The target is a Nudix hydrolase domain-containing protein, possibly a single domain of a longer chain. The site lies mostly in its C-terminal helix and loops, where hydrophobic side chains sit beside an acidic stretch, and the binder is a nanobody. All structures and binding effects described here are computed predictions, not measurements.

Target sequence: MSKEVRVGVAAVILREGRVLLGERIGSHGANTWATPGGHLELGESIEQCATRETLEETGLTVDSFEKLTFTNDIFAKEGKHYVTLFVVATCLNGEPEVTEPHKCKQWKWFELDELPEPLFLPLTNLLKDSVSLSAFI

Starting nanobody: QLQLVESGGGLVQAGGSMRLSCAASGTGPGGSMGWHRQAPGKQRELVAKIVFIVINYDDSVKGRFTISRDNTKNTVYLQMNSLKVEDTAVYYCAAKLVDNLRETYWGQGTQVTVSS

Modelled complex:
């Protein structure tokens, strides 16, 4: 029997033209850089998921997420398939903490055109698809 | 192999307006597109760029210059209003590809001269 397609939510958090990324460990896409995020759970909105995952993973409280786009992300090596829902917000205050050290090594702010390598697959796909997006801010 | 073709430069009187265009051709999606300028005797400096959904402007041009992108034409524009003599420079289109953000591709540059 084939594996299930799962829904993930990814939080694009911006501050002064930079994006918050963390270095993943312990799961699919280990040793890549990704936004905060996780599985969409039964009964929560996409924005609620982004707020919850951001708080759980970074300690930041962000409640101003807006829907951005989605990607179709096939992790062939790990046998996983996600549709990733991206939401975006600005966060002017607070510093991220590594609250789950078994899942993330560090959080850093990066210029959007000076991103670290390698990127988590959904983020790479987002950036490739962004040619079709209008400027948001 | 990314090629950048600029157009629109020239001579304009102070207070006037001018629009620069830069068309990108080649393989690979653009991660960043924008404009830099180099005045005589000065270093090349950022004027404006679009990266993903974020636009950055140098402070000296905020409110006077507007960068925009036409995704269907893979083209970036710089609308320059209220031009000043100090805006005189060679303007360069710059781009970075998503899969190689460490490498910047440059156009050949277009001269903008603002006369008083």
């Amino acid at each position: 029997m084939s594996k299930e397609v799962r829904v993930g939510v990814a939080a694009v958090i911006l501050r002064e033209g930079r994006v918050l990324l963390g270095e993943r460990i312990g799961s699919h896409g280990a040793n890549t850089w990704a936004t905060p995020g996780g599985h969409l759970e039964l009964g929560e909105s996409i924005e609620q998921c982004a707020t919850r995952e951001t708080l759980e993973e970074t300690g930041l409280t962000v409640d101003s997420f807006e829907k951005l786009t989605f990607t179709n992300d096939i992790f062939a090596k790990e046998g996983k398939h996600y549709v990733t829902l991206f939401v975006v917000a600005t966060c002017l205050n607070g510093e991220p903490e590594v609250t789950e050290p078994h899942k993330c090594k560090q959080w850093k702010w990066f210029e959007l055109d000076e991103l670290p390598e390698p990127l988590f697959l959904p983020l790479t796909n987002l950036l490739k698809d962004s040619v079709s997006l209008s400027a948001f801010i | 192999q990314l090629q950048l073709v600029e157009s629109g430069g020239g001579l304009v009187q102070a207070g006037g307006s001018m629009r620069l265009s830069c068309a990108a051709s080649g393989t690979g999606p653009g991660g960043s597109m924008g404009w830099h300028r180099q005045a005589p005797g000065k270093q090349r400096e950022l004027v404006a760029k679009i990266v993903f959904i974020v636009i950055n402007y140098d402070d000296s041009v905020k409110g006077r210059f507007t960068i925009s992108r036409d995704n269907t034409k893979n083209t970036v524009y710089l609308q320059m209003n209220s031009l000043k003599v100090e805006d005189t420079a060679v303007y360069y289109c710059a781009a970075k590809l998503v899969d190689n953000l460490r490498e910047t591709y440059w156009g050949q540059g277009t001269q903008v001269t603002v006369s008083s």

At the start, the nanobody's CDR2 loop lies against hydrophobic target residues such as L68, L112 and F136, while all three CDR loops meet the target's D113. Every mutation is in the binder and is made on the best design so far.

Binder S32 in CDR1 hydrogen-bonds to target D113, and N56 in CDR2 grazes target G17. Is there any binding benefit from S32->Q/N56->Q?

None. The pair is a predicted liability and is dropped. The mutant cannot be placed reliably on the target, so its contacts offer no explanation.

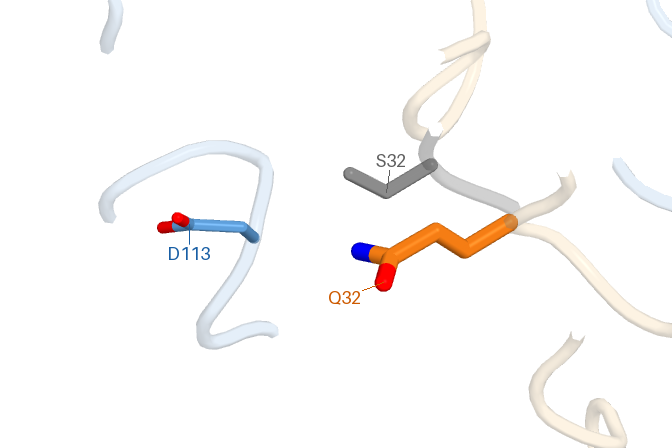
S32->Q beside target D113, with the old side chain gray, the new one orange and the target blue, as in all close-ups. Each close-up shows one of several predicted models, with close polar atoms joined by dashes; the discussion ignores those that don't recur across predictions.

Binder F52 in CDR2 nestles among target L68, L126, L127, S130 and L133, while K96 in CDR3 hydrogen-bonds to the backbone of target D113. Is binding tighter or looser after F52->Y/K96->N?

Looser, by prediction, and no dependable pose emerges. A hydroxyl may be unwelcome among leucines, or asparagine may be too short to replace lysine.

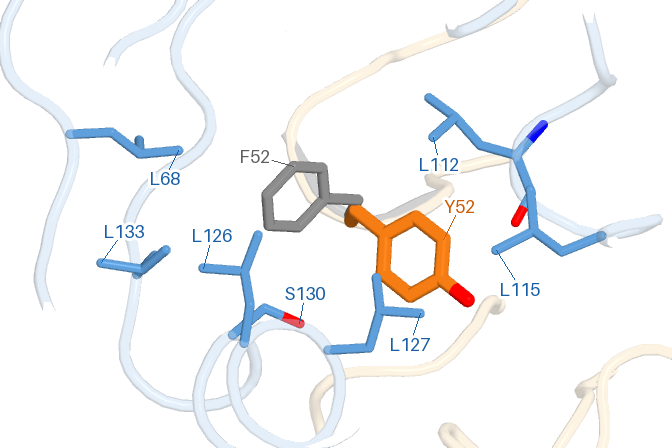
F52->Y, laid onto the earlier design's pose, among target L68, L126, L127 and L133.

Binder L101 in CDR3 rests on target D113 and L115. With F52 in its leucine-rich patch, would you expect F52->L/L101->W to help the binder engage?

No, it is expected to hinder engagement, so the starting design stays. The mutant's placement is uncertain, which leaves lost aromatic packing and excess tryptophan bulk as guesses.

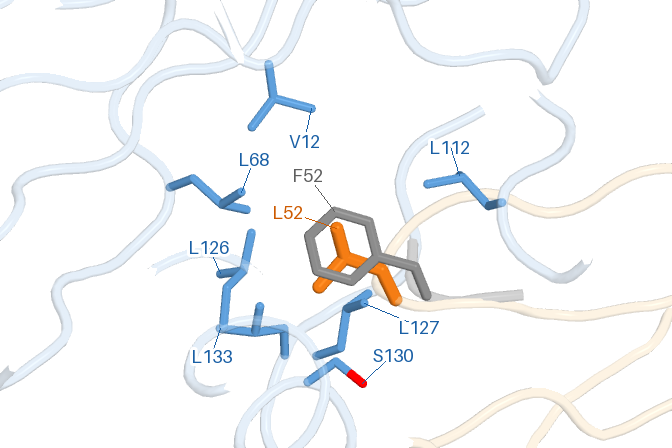
F52->L among target L68, L126, L127 and L133.

Given binder N56's light touch on target G17, and L101's contact with target D113 and L115, how does N56->K/L101->M compare with the best design so far?

It far outperforms it in predicted affinity, and both mutations carry forward. K56 lies against G17 and forms a salt bridge with target E111, despite the like charge of target R18 nearby. M101 keeps the D113 contact. The new charge pairing is a plausible cause, though neither mutation is tested alone.

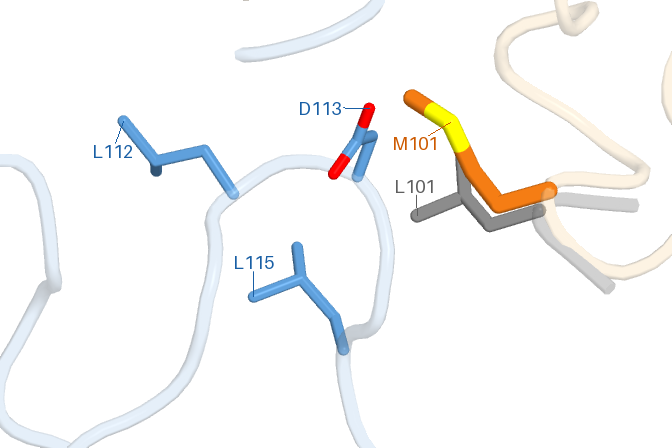
L101->M beside target L112, D113 and L115.

Binder V54 in CDR2 contacts target L14, G17, L112 and I137, and R102 in CDR3 forms a salt bridge with target E117. Does V54->T/R102->K improve binding?

No, it makes modelled binding worse. T54 retains only L112, and K102 scarcely reaches E117. Binder N71 gains a hydrogen bond to target S134, but K56 loses its bridge to target E111. Threonine has valine's shape, yet its hydroxyl may suit this greasy spot poorly.

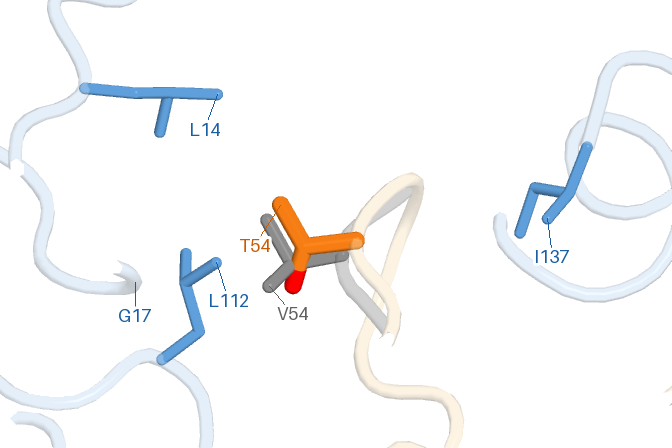
V54->T among target L14, G17, L112 and I137.

Binder G31 in CDR1 has no steady target contact, while R102 pairs with target E117. Any binding benefit from G31->I/R102->H?

Yes, a predicted benefit, and both are kept. I31 settles against target D113 and L127, and binder M101 picks up target L115, although P29 leaves target V131. H102 only brushes E117, suggesting that the added packing outweighs the lost salt bridge.

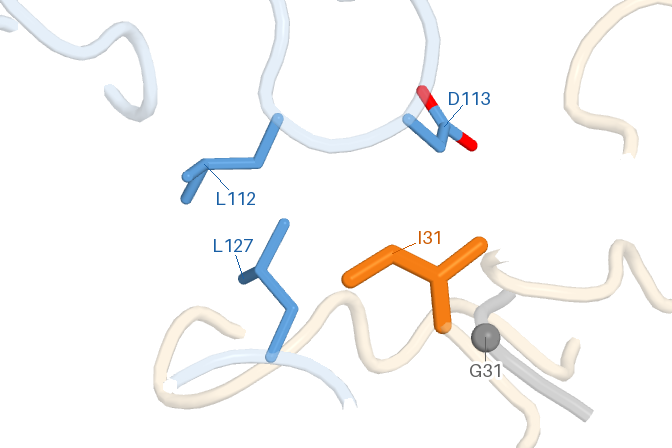
G31->I beside target L112, D113 and L127.

Binder D99 in CDR3 makes a salt bridge with target K128. Tighter or looser binding after D99->Y?

Looser, as computed, so D99 stays. Tyrosine still leans on K128 but cannot complement its positive charge. Because this mutation comes alone, it is good evidence that the charge pairing matters.

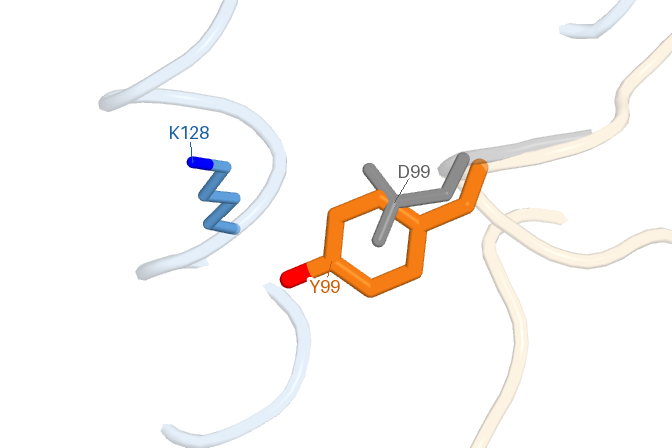
D99->Y next to target K128.

Target D113 takes a hydrogen bond from binder S32 and a salt bridge from K49 in CDR2. Would you expect S32->N/K49->D to help engagement?

No, it is predicted to hinder it severely. N32 merely grazes target L112, D49 has no steady partner, and the pose shifts, with binder K56 losing target E111. Putting an acid where lysine faced D113 probably turns attraction into repulsion, though asparagine may share the blame.

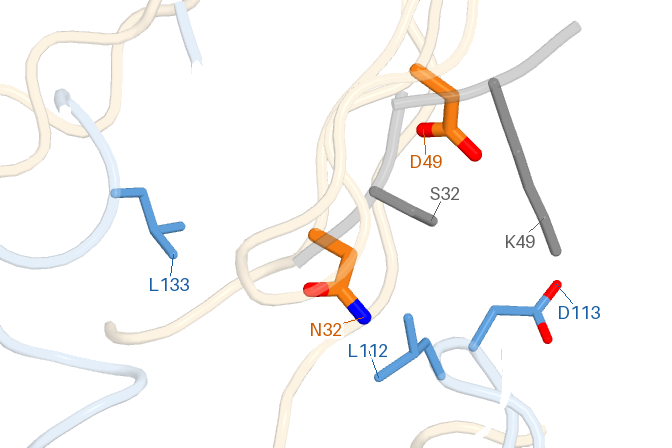
S32->N/K49->D with target L112, D113 and L133.

Binder G30 in CDR1 skims target V131, S132 and L133. How does the G30->I mutant compare in affinity with the best design so far?

It comes out ahead in the prediction and takes its place. I30 itself only brushes V131, so direct packing hardly explains the gain. Elsewhere, binder I53 and I55 gain backbone hydrogen bonds with target I137, and framework N71 meets target S132. Replacing a flexible glycine may favor a loop shape that seats these other residues better.

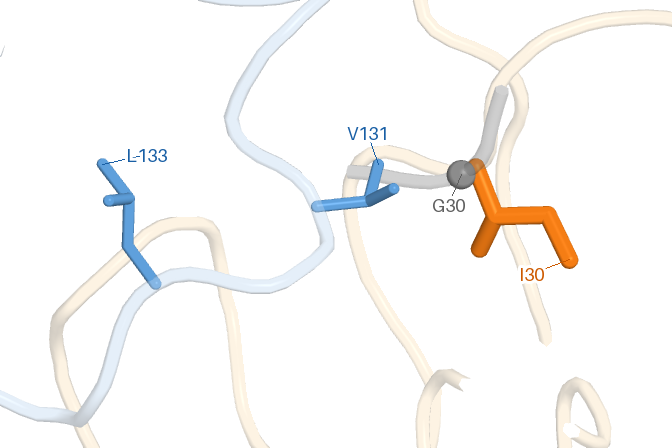
G30->I near target V131 and L133.

Binder F52 now sits against target L112, L126, L127 and S130, and D99 still pairs with target K128. Does F52->L/D99->E improve binding?

No, predicted binding weakens. L52 holds only L127 and S130, E99 barely reaches K128, and binder V98 loses that lysine too. Leucine probably underfills the patch, and glutamate may carry its charge too far out.

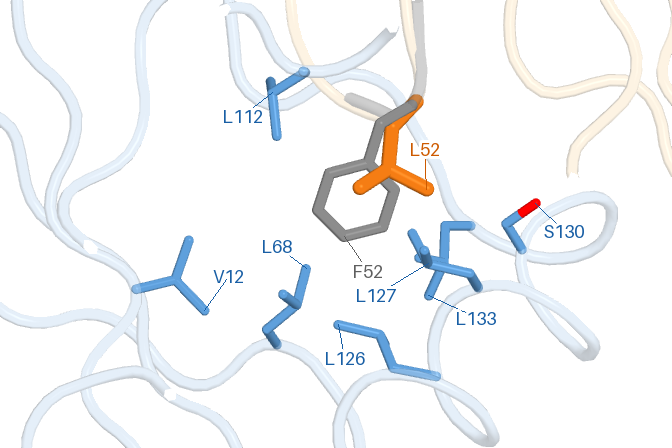
F52->L with target L112, L126, L127 and S130.

Binder E103 in CDR3 has no steady target contact, unlike F52 in its hydrophobic patch. Is there any benefit from F52->L/E103->N?

None. It is a computed liability. L52 again gives up target L112 and L126, and N103 finds no partner. Binder K96 gains a salt bridge to target D113, but V98 and D99 lose their hold on target K128. The missing phenyl ring is the likelier cause, although an indirect effect of N103 remains possible.

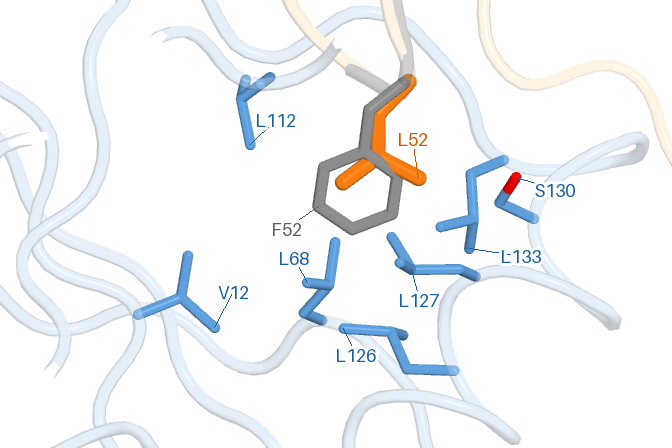
F52->L amid target L112, L126, L127 and S130.

Binder I55 in CDR2 touches target A135 and bonds to the backbone of I137, while M101 spans target D113, E114 and L115. Tighter or looser after I55->F/M101->L?

Much looser, by prediction. F55 rests against I137, but the backbone bonds from binder positions 53 and 55 to that residue are gone. L101 misses E114, as does binder K96's former salt bridge. The bulky ring may pry the backbones apart, and branched leucine may reach less well than methionine.

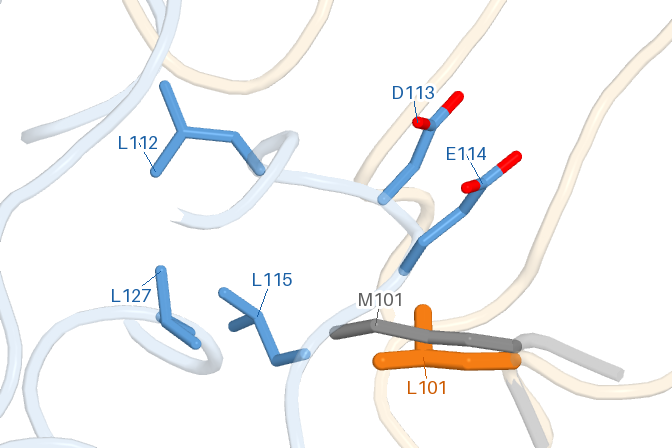
M101->L beside target D113, E114 and L115.

Binder I53 in CDR2 contacts target L68, L133 and F136 and pairs with the backbone of F136 and I137, while V54 touches target L112. Would you expect I53->L/V54->A to help?

No, modelled engagement suffers greatly. L53 lies against target L14 and L68 without its backbone pairing, A54 only grazes target G17 and L112, and binder I55 loses its bond to I137. Isoleucine and valine branch at the beta carbon and favor extended strands, so replacing them may loosen this segment.

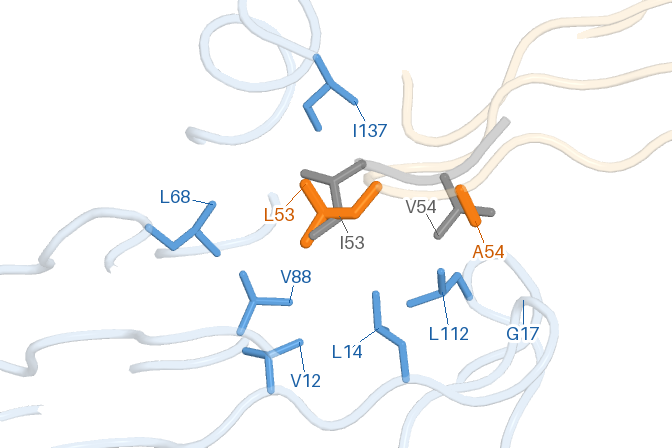
I53->L/V54->A among target L14, G17, L68, L112 and I137.

Binder K96 bonds to the backbone of target D113 and pairs with E114, and M101 covers target D113 through L115. How does K96->R/M101->K compare with the best design so far?

It falls far short in predicted affinity. R96 forms a salt bridge with D113, and K101 hydrogen-bonds to the backbone of L115. However, binder S32 loses D113, and I53 loses its backbone bond to target I137. The new polar contacts seem to come at the expense of a better arrangement.

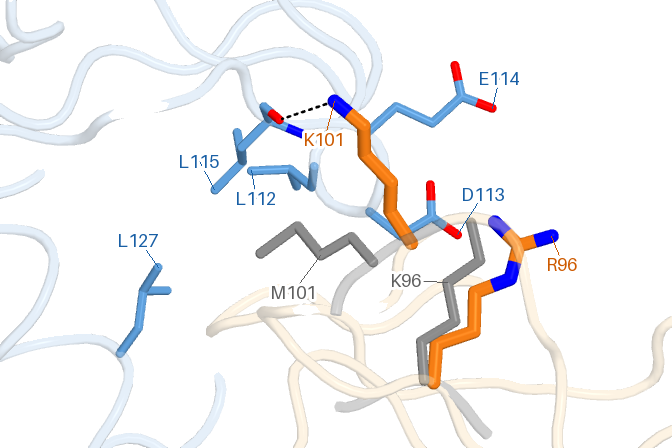
K96->R/M101->K beside target D113, E114 and L115.

Binder S32 sits against target D113 and hydrogen-bonds to it. Does S32->H alone improve binding?

No, it makes computed binding far worse. Histidine keeps those interactions, but binder I31 loses D113, and I53 and I55 lose their backbone bonds to target I137. The larger side chain probably preserves its own contact by pushing the surrounding interface out of place.

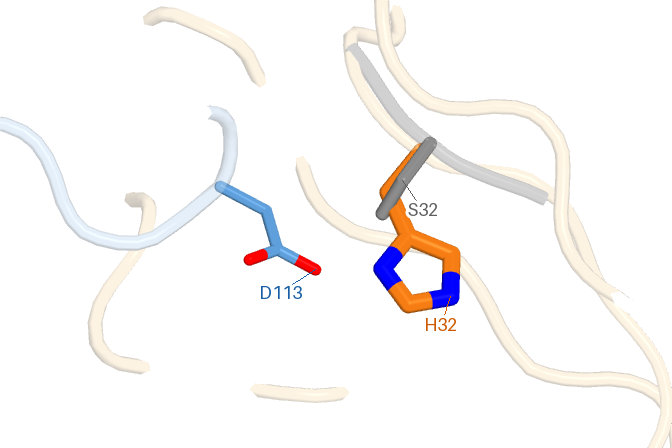
S32->H next to target D113.

With binder S32 on target D113, and F52 against target L112, L126, L127 and S130, is there any benefit from S32->Y/F52->P?

None. It is a large predicted liability, with no trustworthy pose to inspect. Tyrosine may crowd D113, while proline removes the aromatic ring and may distort CDR2.

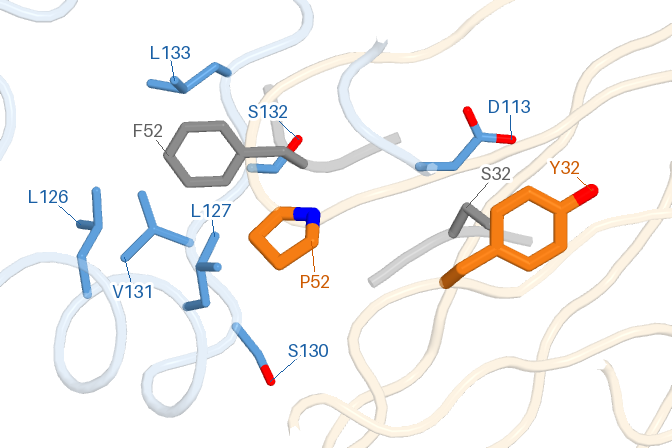
S32->Y/F52->P with target D113, L126, L127 and S130.

Which design comes out best overall?

It is the one carrying G30->I/G31->I/N56->K/L101->M/R102->H, which has a confidently modelled interface and is predicted to bind far better than the start.

Its sequence: QLQLVESGGGLVQAGGSMRLSCAASGTGPIISMGWHRQAPGKQRELVAKIVFIVIKYDDSVKGRFTISRDNTKNTVYLQMNSLKVEDTAVYYCAAKLVDNMHETYWGQGTQVTVSS

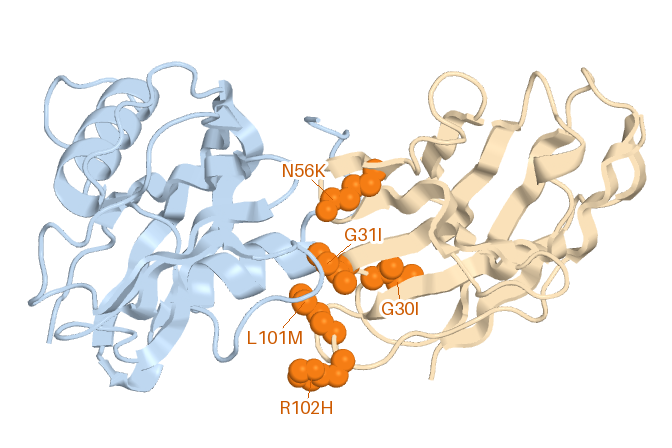
The whole final complex, with the target pale blue, the binder pale orange and the side chains that differ from the start as orange spheres.

What does this target want from a binder?

The predictions favor a hydrophobic CDR2, with F52 in the target's leucine-rich patch and beta-branched I53, V54 and I55 supporting backbone pairing with the target's C-terminus. Around it they favor matched charges: binder K49, K56 and K96 facing target D113, E111 and E114, and binder D99 facing target K128. CDR1 does best with isoleucines at 30 and 31 and a small serine at 32. In CDR3, flexible M101 lies along the acidic loop, while a salt bridge from position 102 appears dispensable.

The predictions argue most directly against bulk at binder position 32 and losing the charge at 99. Paired mutations also caution against reversing the charge at 49, replacing F52, or disturbing the strand from 53 to 55, even with seemingly conservative substitutions.